Side-chain replacements in a minibinder against a Truepera Hsp90 activator homologue domain

Target sequence: MDYIYTRDGRLRVWETFRRVTPQELYSYWTDPAKLKMWWPDEATIDAVPGGHYSYTFTQPDQTLSGVFSEVLAGKRLAFSWAWASEPGSARQVVVDFEKRDADTLLTVTHGTYGGGEAETREREEHLEGWQHFLGKLKRATKPA

Starting minibinder, 63 residues: VRREELEEVVRRVIEIYRRRNGGRPIEFTASTKMWFFIMLRRYFDDDDDLREAWDILEELVRR

Predicted starting complex, target first:
Amino acid sequence: MDYIYTRDGRLRVWETFRRVTPQELYSYWTDPAKLKMWWPDEATIDAVPGGHYSYTFTQPDQTLSGVFSEVLAGKRLAFSWAWASEPGSARQVVVDFEKRDADTLLTVTHGTYGGGEAETREREEHLEGWQHFLGKLKRATKPA
Amino acid sequence: VRREELEEVVRRVIEIYRRRNGGRPIEFTASTKMWFFIMLRRYFDDDDDLREAWDILEELVRR
């Protein structure tokens, strides 16, 4: 699993998911039952342009929410990202799904972060969060 | 798990965080809270132990 910090202040993380189609991997981002296998403890989601989502974590007790701007089934999700406790820190996330033979390349782009100490720390913490949860997603999508 | 063992792990995770952040005081933002949860989950499978470790963390980070 690799990452870069882009010149324009974004975080980009990518991983190849073996023997899973783009459509199947995409459903782990849009189906509440599948989301709960790897990411939030509770999820409400309306995966359409302008639709809202709300992901609740019970520990720490936090809610992540936002609005979808792009919903291209099996190809792309784009959505805003804000913690309920920090509404002024809203960001954007783009998830790209690319077919690679029998596999899927997933790319998460998250930003934009300023160059200050606090935002640099936040980007690093988001990187480690994505590495952790995408690792869980990889385990959840492994063939039986 | 005994509280003493839980506290030892929590202090170790705090030390790891401090080394990455130049020893500055911990600001318990949403992303930092998620980071600590992820780290503590690596040490504890039992949800009750993880909950107690989290309470110890909050206690040690508050001033």
């Amino acid at each position: 699993m690799d990452y870069i910090y882009t010149r324009d202040g974004r975080l980009r993380v990518w991983e190849t998911f073996r023997r899973v189609t783009p459509q199947e991997l995409y459903s782990y981002w849009t189906d509440p039952a599948k989301l709960k296998m790897w990411w939030p403890d509770e999820a409400t989601i309306d995966a359409v342009p302008g639709g809202h989502y709300s992901y609740t974590f019970t520990q720490p007790d936090q809610t992540l929410s936002g609005v979808f701007s792009e919903v291209l089934a099996g190809k792309r999700l784009a959505f805003s990202w804000a913690w309920a406790s920090e509404p002024g820190s809203a960001r954007q996330v783009v998830v790209d799904f690319e077919k690679r033979d029998a596999d899927t390349l997933l790319t998460v782009t998250h930003g934009t972060y300023g160059g200050g100490e606090a935002e640099t720390r936040e980007r690093e913490e988001h990187l480690e969060g994505w590495q952790h949860f995408l690792g869980k997603l990889k385990r959840a999508t492994k063939p039986a | 798990v005994r509280r003493e063992e839980l506290e030892e792990v929590v202090r170790r995770v705090i030390e790891i965080y401090r080394r990455r952040n130049g020893g500055r005081p911990i600001e318990f933002t949403a992303s930092t809270k998620m980071w600590f949860f992820i780290m503590l989950r690596r040490y504890f499978d039992d949800d009750d132990d993880l909950r107690e470790a989290w309470d110890i963390l909050e206690e040690l980070v508050r001033r």

The target was the Activator of Hsp90 ATPase homologue 1/2-like C-terminal domain-containing protein from Truepera, possibly a single domain of it. One side of the site was helical and largely acidic, with Glu117, Arg121, Glu125, Glu128, His132 and Phe133. On the other, strands and loops presented Phe57, Gln59, Pro60, Gln62, Trp83 and Glu86. The binder's second helix touched both sides, its first helix the acidic side, and its third Gln59 and Pro60.

All structures were modeled, and every effect on binding is an estimate untested by experiment. Each variant carried two replacements in the binder and was compared with the running best, initially the starting design.

The first variant changed alanine 30 to tryptophan and lysine 33 to aspartate, both in helix 2, and was predicted to weaken binding greatly. Ala30 had rested against target Trp83, its backbone hydrogen-bonded to Gln62 and Glu86, while Lys33 lay against target Pro60 and Gln62. No reliable binding arrangement emerged, perhaps because of crowding or added negative charge.

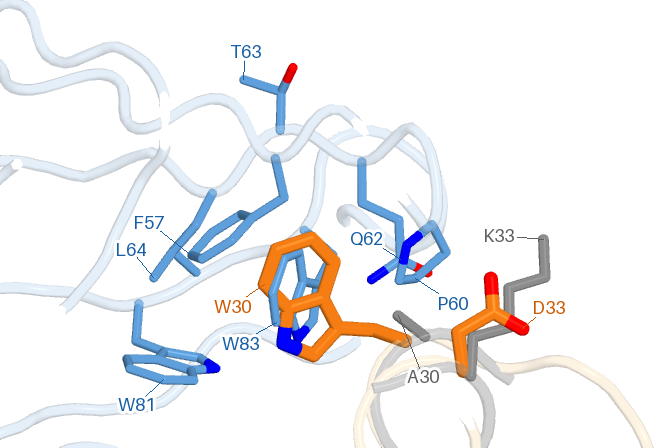
Alanine 30 to tryptophan and lysine 33 to aspartate, overlaid on the earlier pose near target Pro60, Gln62 and Trp83, with old side chains gray, new ones orange and target residues blue. Here and below, any dashes link polar atoms that lie close in one sampled model; the discussion ignores those that don't recur across predictions.

Changing asparagine 21 to glutamate and leucine 50 to aspartate was predicted to weaken binding. In helix 1, Glu21 kept the contact with target Arg121 and added a salt bridge, while position 50 still only grazed target Gln59. Aspartate, a poor helix former, may have cost helix 3 more than the bridge returned.

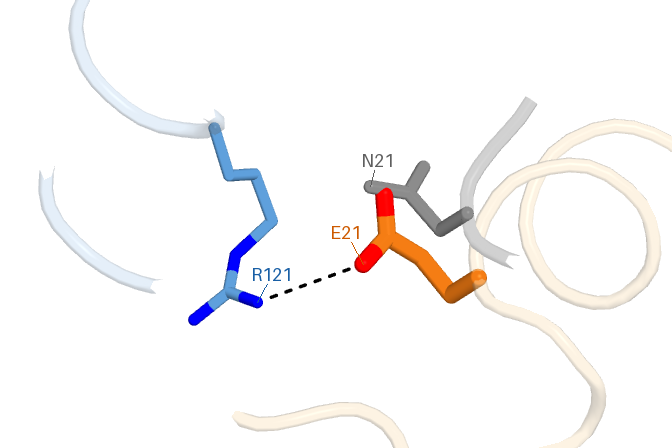
Asparagine 21 to glutamate, beside target Arg121.

With asparagine 21 to valine and arginine 51 to alanine, predicted binding stayed about the same. Valine lay against target Arg121 as asparagine had, suggesting that this contact needed no polar group. Position 51 remained at the fringe of target Gln59.

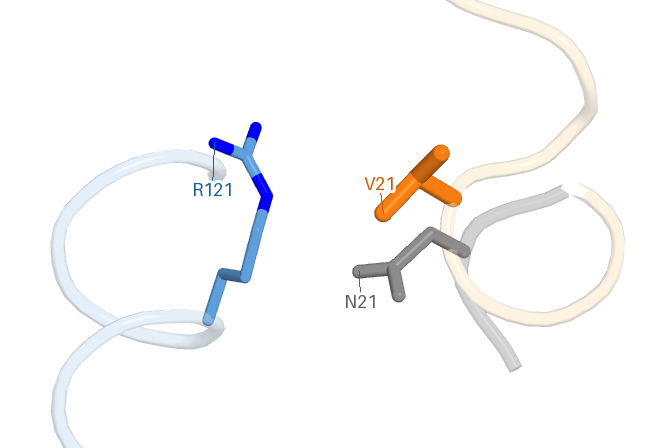
Asparagine 21 to valine, beside target Arg121.

Tryptophan 54 to tyrosine, with arginine 63 to glutamine, was predicted to strengthen binding. The smaller ring in helix 3 kept target Pro60 but left Gln59, which gained a backbone hydrogen bond with binder Asp47 and packing from binder Leu50. That helix may have settled better, though the terminal replacement, without lasting target contact, could also have contributed. This variant became the running best.

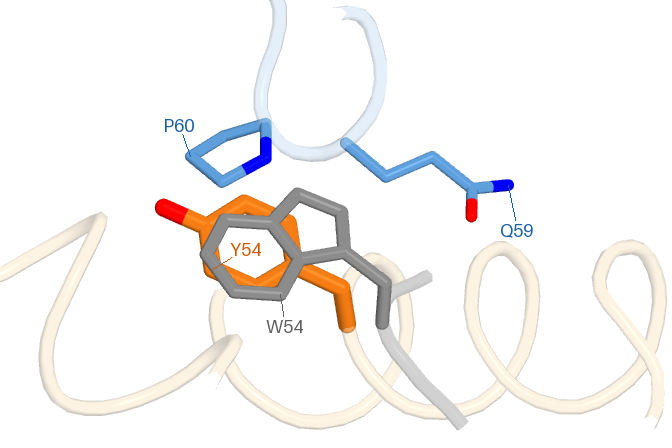
Tryptophan 54 to tyrosine, near target Gln59 and Pro60.

Next came lysine 33 to glutamate and aspartate 47 to lysine, predicted to weaken binding sharply. Lys33 had touched target Pro60 and Gln62, and Asp47 had made the backbone bond to target Gln59. With both charges reversed, the binder could not be placed reliably, leaving the cause unresolved.

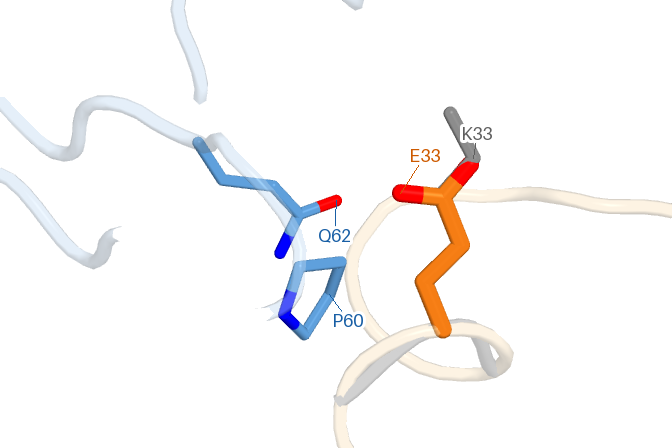
Lysine 33 to glutamate, overlaid on the earlier pose near target Pro60 and Gln62.

Arginine 20 to tyrosine plus tyrosine 54 to glutamate was predicted to weaken binding severely, and gave no dependable complex. The pair removed a salt bridge to target Glu128 and a ring against target Pro60. It also made the binder more negative, plausibly a poor match for an acidic site.

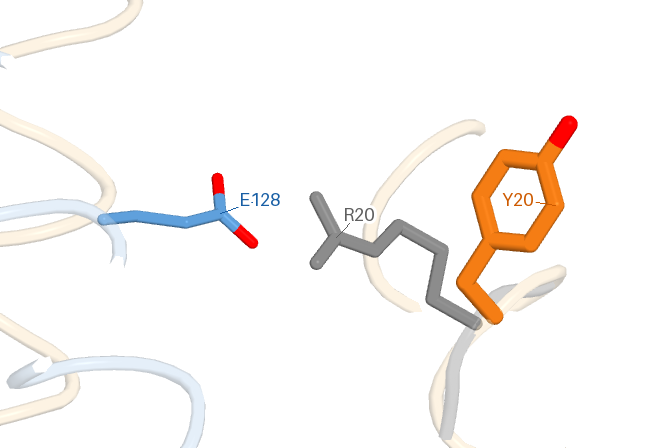
Arginine 20 to tyrosine, overlaid on the earlier pose near target Glu128.

Changing tryptophan 35 to phenylalanine and phenylalanine 37 to valine left predicted binding essentially unchanged. Phe35 still lay against target Glu125 and Glu128, and Val37 against target Gln59 and Pro60. Tryptophan's hydrogen bond to Glu128 disappeared, possibly offset by a new salt bridge from binder Arg42. Neither replacement was kept.

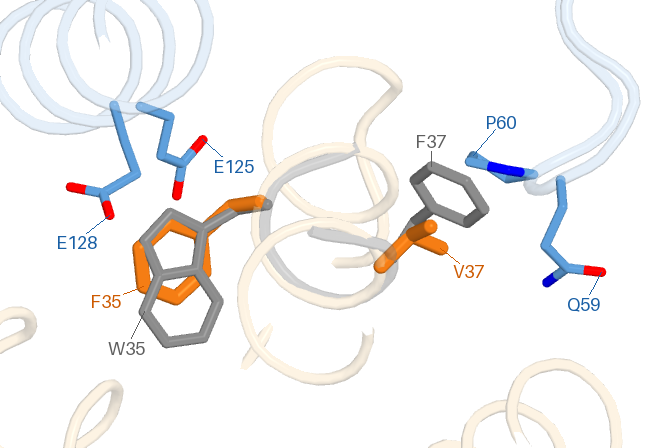
Tryptophan 35 to phenylalanine and phenylalanine 37 to valine, with target Gln59, Pro60, Glu125 and Glu128.

Serine 31 to arginine, paired with phenylalanine 37 to methionine, was predicted to weaken binding greatly. Ser31 had hydrogen-bonded to target Glu125, and Phe37 had covered target Gln59 and Pro60. The variant had no trustworthy pose. Since position 37 had just tolerated valine, arginine's bulk seemed the likelier problem, despite the acids nearby.

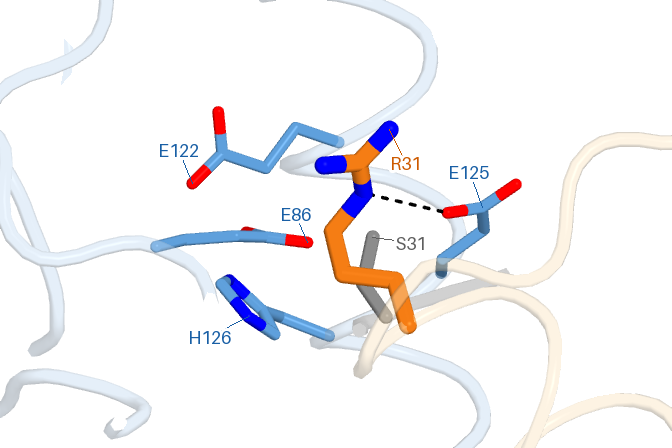
Serine 31 to arginine, among target Glu86, Glu122, Glu125 and His126.

A variant combining alanine 30 to histidine and lysine 33 to valine was predicted to weaken binding substantially. His30 touched more of the target, but traded the backbone bond to target Glu86 for a side-chain one. Val33 kept target Pro60 and lost Gln62. Binder Trp35, Asp47 and Tyr54 also lost contacts, suggesting that the whole binder had shifted.

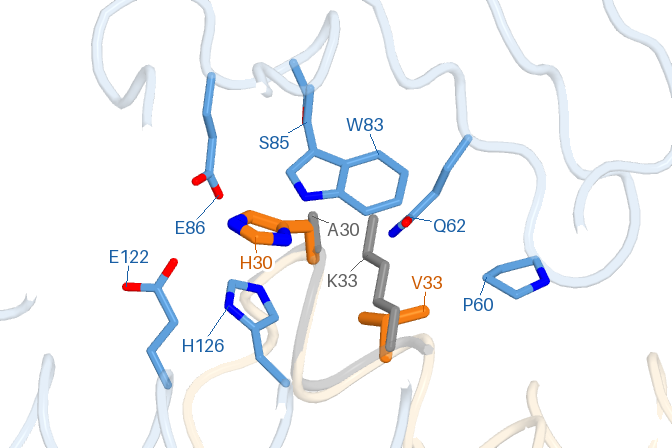
Alanine 30 to histidine and lysine 33 to valine, near target Pro60, Gln62, Trp83 and Glu86.

Isoleucine 38 to valine and aspartate 47 to leucine were together predicted to weaken binding sharply. Val38 still reached target His132, but Leu47 and Leu50 no longer held target Gln59. Binder Arg41 also came close to target Lys136, where the like charges may have repelled.

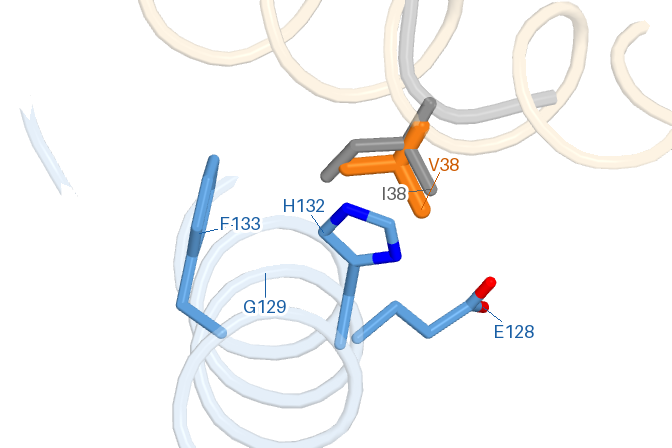
Isoleucine 38 to valine, near target His132 and Phe133.

For alanine 30 to valine with leucine 50 to phenylalanine, the prediction was greatly weakened binding. Val30 added packing but lost the backbone bond to target Gln62. Phe50 stayed against target Gln59, although binder Asp47 lost its bond there. Every larger residue tried at position 30 had accompanied a large loss, suggesting little room, though none was tested alone.

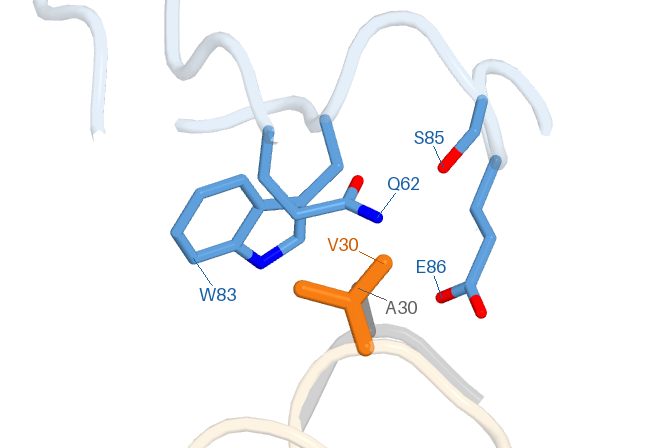
Alanine 30 to valine, near target Gln62, Trp83, Ser85 and Glu86.

Changing glutamate 27 to lysine and aspartate 47 to leucine was predicted to weaken binding. Glu27, in a binder loop, had formed a salt bridge with target Arg121 that lysine could not replace. As in the earlier Leu47 variant, target Gln59 lost both the backbone bond and the packing from binder Leu50.

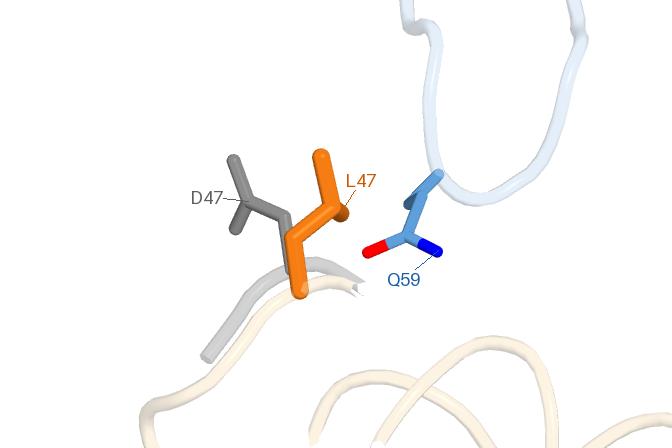
Aspartate 47 to leucine, near target Gln59.

Tyrosine 17 to methionine, with leucine 50 to valine, made little difference to predicted binding. Methionine gave up the hydrogen bond to target Glu125, and valine scarcely reached target Gln59. New contacts to Gln59 from binder Arg41 and Asp47 may have compensated. The running best stood.

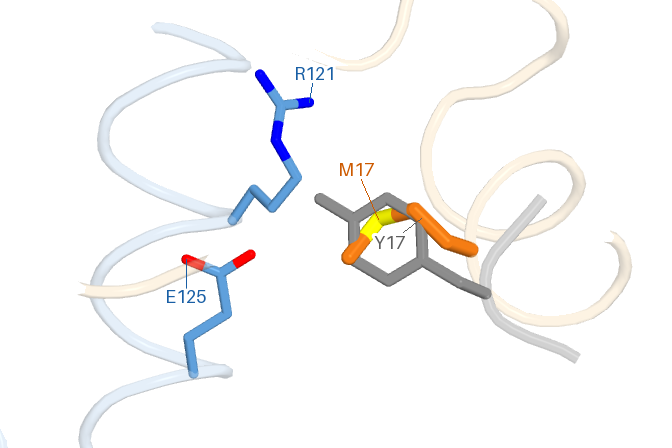
Tyrosine 17 to methionine, near target Arg121 and Glu125.

The pairing of valine 10 to alanine and arginine 51 to alanine was predicted to strengthen binding. Before and after, position 10 had no lasting target contact and position 51 only brushed target Gln59. Binder Arg41 gained a hydrogen bond to Gln59 and Asp47 settled against it, but the preceding variant had done likewise without benefit, so contacts did not explain the gain. Alanine's preference for helices may have helped. Both replacements entered the running best.

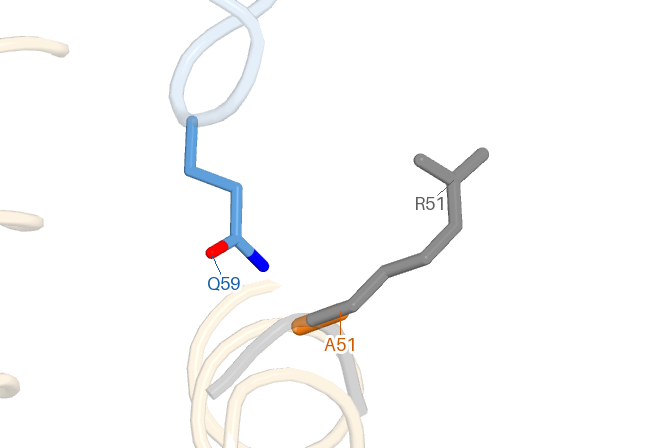
Arginine 51 to alanine, near target Gln59.

After lysine 33 to glutamine and arginine 41 to glutamate, predicted binding was about level. Gln33 kept target Pro60 and hydrogen-bonded to Gln62. Glu41 exchanged target Gln59 for a hydrogen bond to His132 and a salt bridge with Lys136. Binder Ala30 and Asp47 each lost a backbone bond, perhaps cancelling those gains, and the pair was not kept.

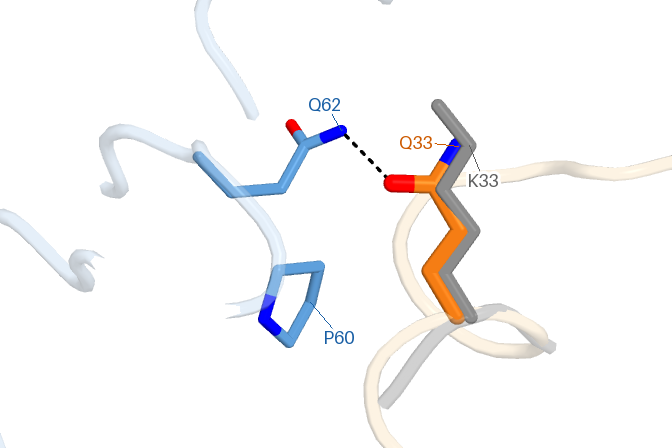
Lysine 33 to glutamine, beside target Pro60 and Gln62.

Isoleucine 38 to valine with arginine 42 to asparagine was predicted to weaken binding. Val38 touched target Phe133 as well as His132, while neither residue at position 42 made a lasting contact. Hydrogen bonds to target Gln59 and Gln62 were lost elsewhere, possibly because asparagine suited helix 2 poorly.

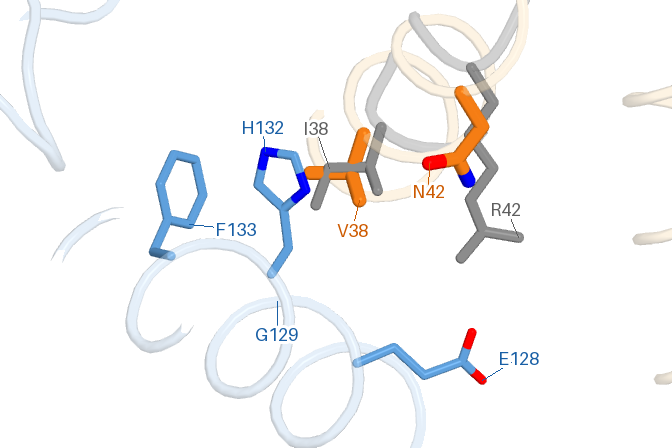
Isoleucine 38 to valine and arginine 42 to asparagine, near target Glu128, His132 and Phe133.

Changing phenylalanine 37 to isoleucine and arginine 42 to asparagine was expected to weaken binding. Ile37 preserved the packing against target Gln59 and Pro60, but binder Arg41 and Asp47 let go of Gln59. Both Asn42 variants thus lost bonds there, implicating that replacement without isolating it.

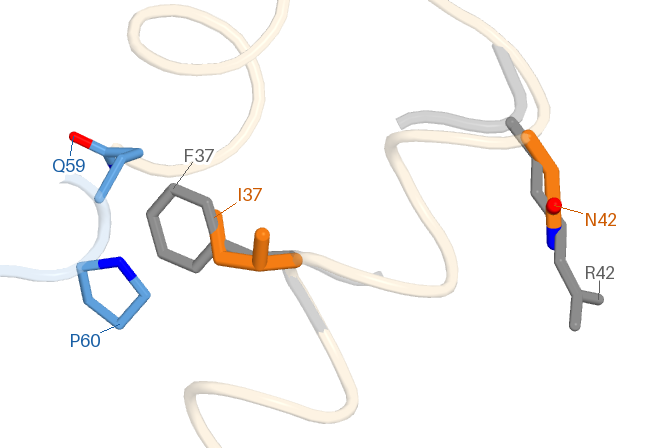
Phenylalanine 37 to isoleucine and arginine 42 to asparagine, with target Gln59 and Pro60.

Threonine 32 to valine, with isoleucine 38 to valine, was predicted to weaken binding. Valine resembles threonine in shape but lacks its hydroxyl, and both the side-chain and backbone bonds to target Glu125 disappeared. Val38 kept target His132, while bonds to target Gln59 were again lost. Either replacement could have been responsible.

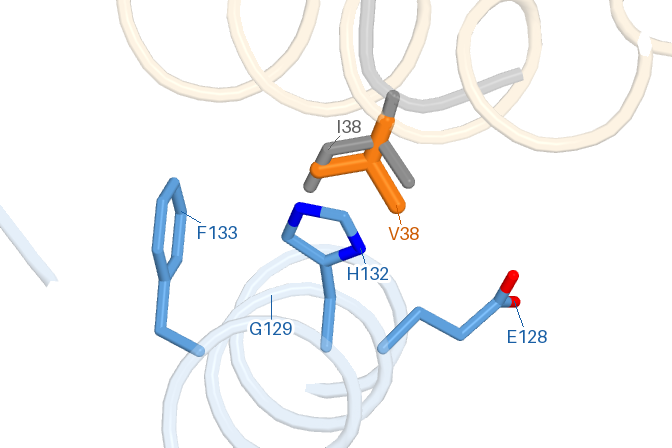
Isoleucine 38 to valine, near target Glu128, Gly129, His132 and Phe133.

The best design overall carried valine 10 to alanine, arginine 51 to alanine, tryptophan 54 to tyrosine and arginine 63 to glutamine, together predicted to strengthen binding over the start.

Final sequence: VRREELEEVARRVIEIYRRRNGGRPIEFTASTKMWFFIMLRRYFDDDDDLAEAYDILEELVRQ

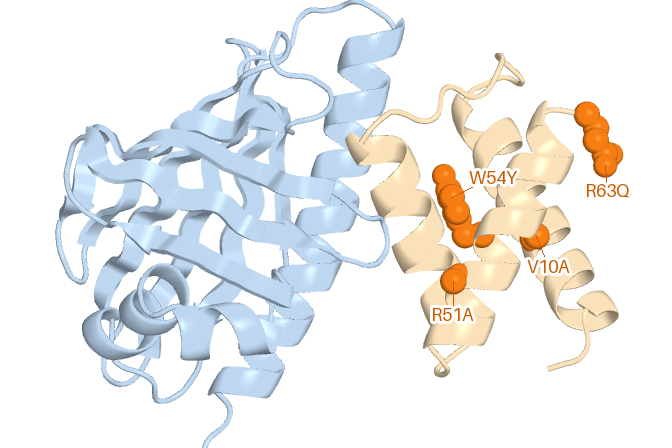
The final complex, with the target pale blue, the binder pale orange and side chains that differ from the start as orange spheres.

As far as paired replacements could show, the predictions favored an interface carried by helix 2. It had small Ala30 against target Trp83, short hydroxyl side chains at 31 and 32 for target Glu125, and hydrophobic Met34 and Ile38 against target Phe57, Pro60, His132 and Phe133. Positions 35 and 37 accepted smaller hydrophobic residues. At the flanks, the favored design paired binder Arg20 and Arg24 with target Glu128 and Glu117, and surrounded target Gln59 with binder Arg41, Asp47 and Leu50.

The predictions disfavored variants with bulk at binder positions 30 or 31, an acid at 33, valine at 32 or 38, asparagine at 42, or a replacement of Asp47. Extra local contacts did not reliably help. Both predicted gains came from smaller side chains at or beyond the edge of the interface, with helix 2 left intact.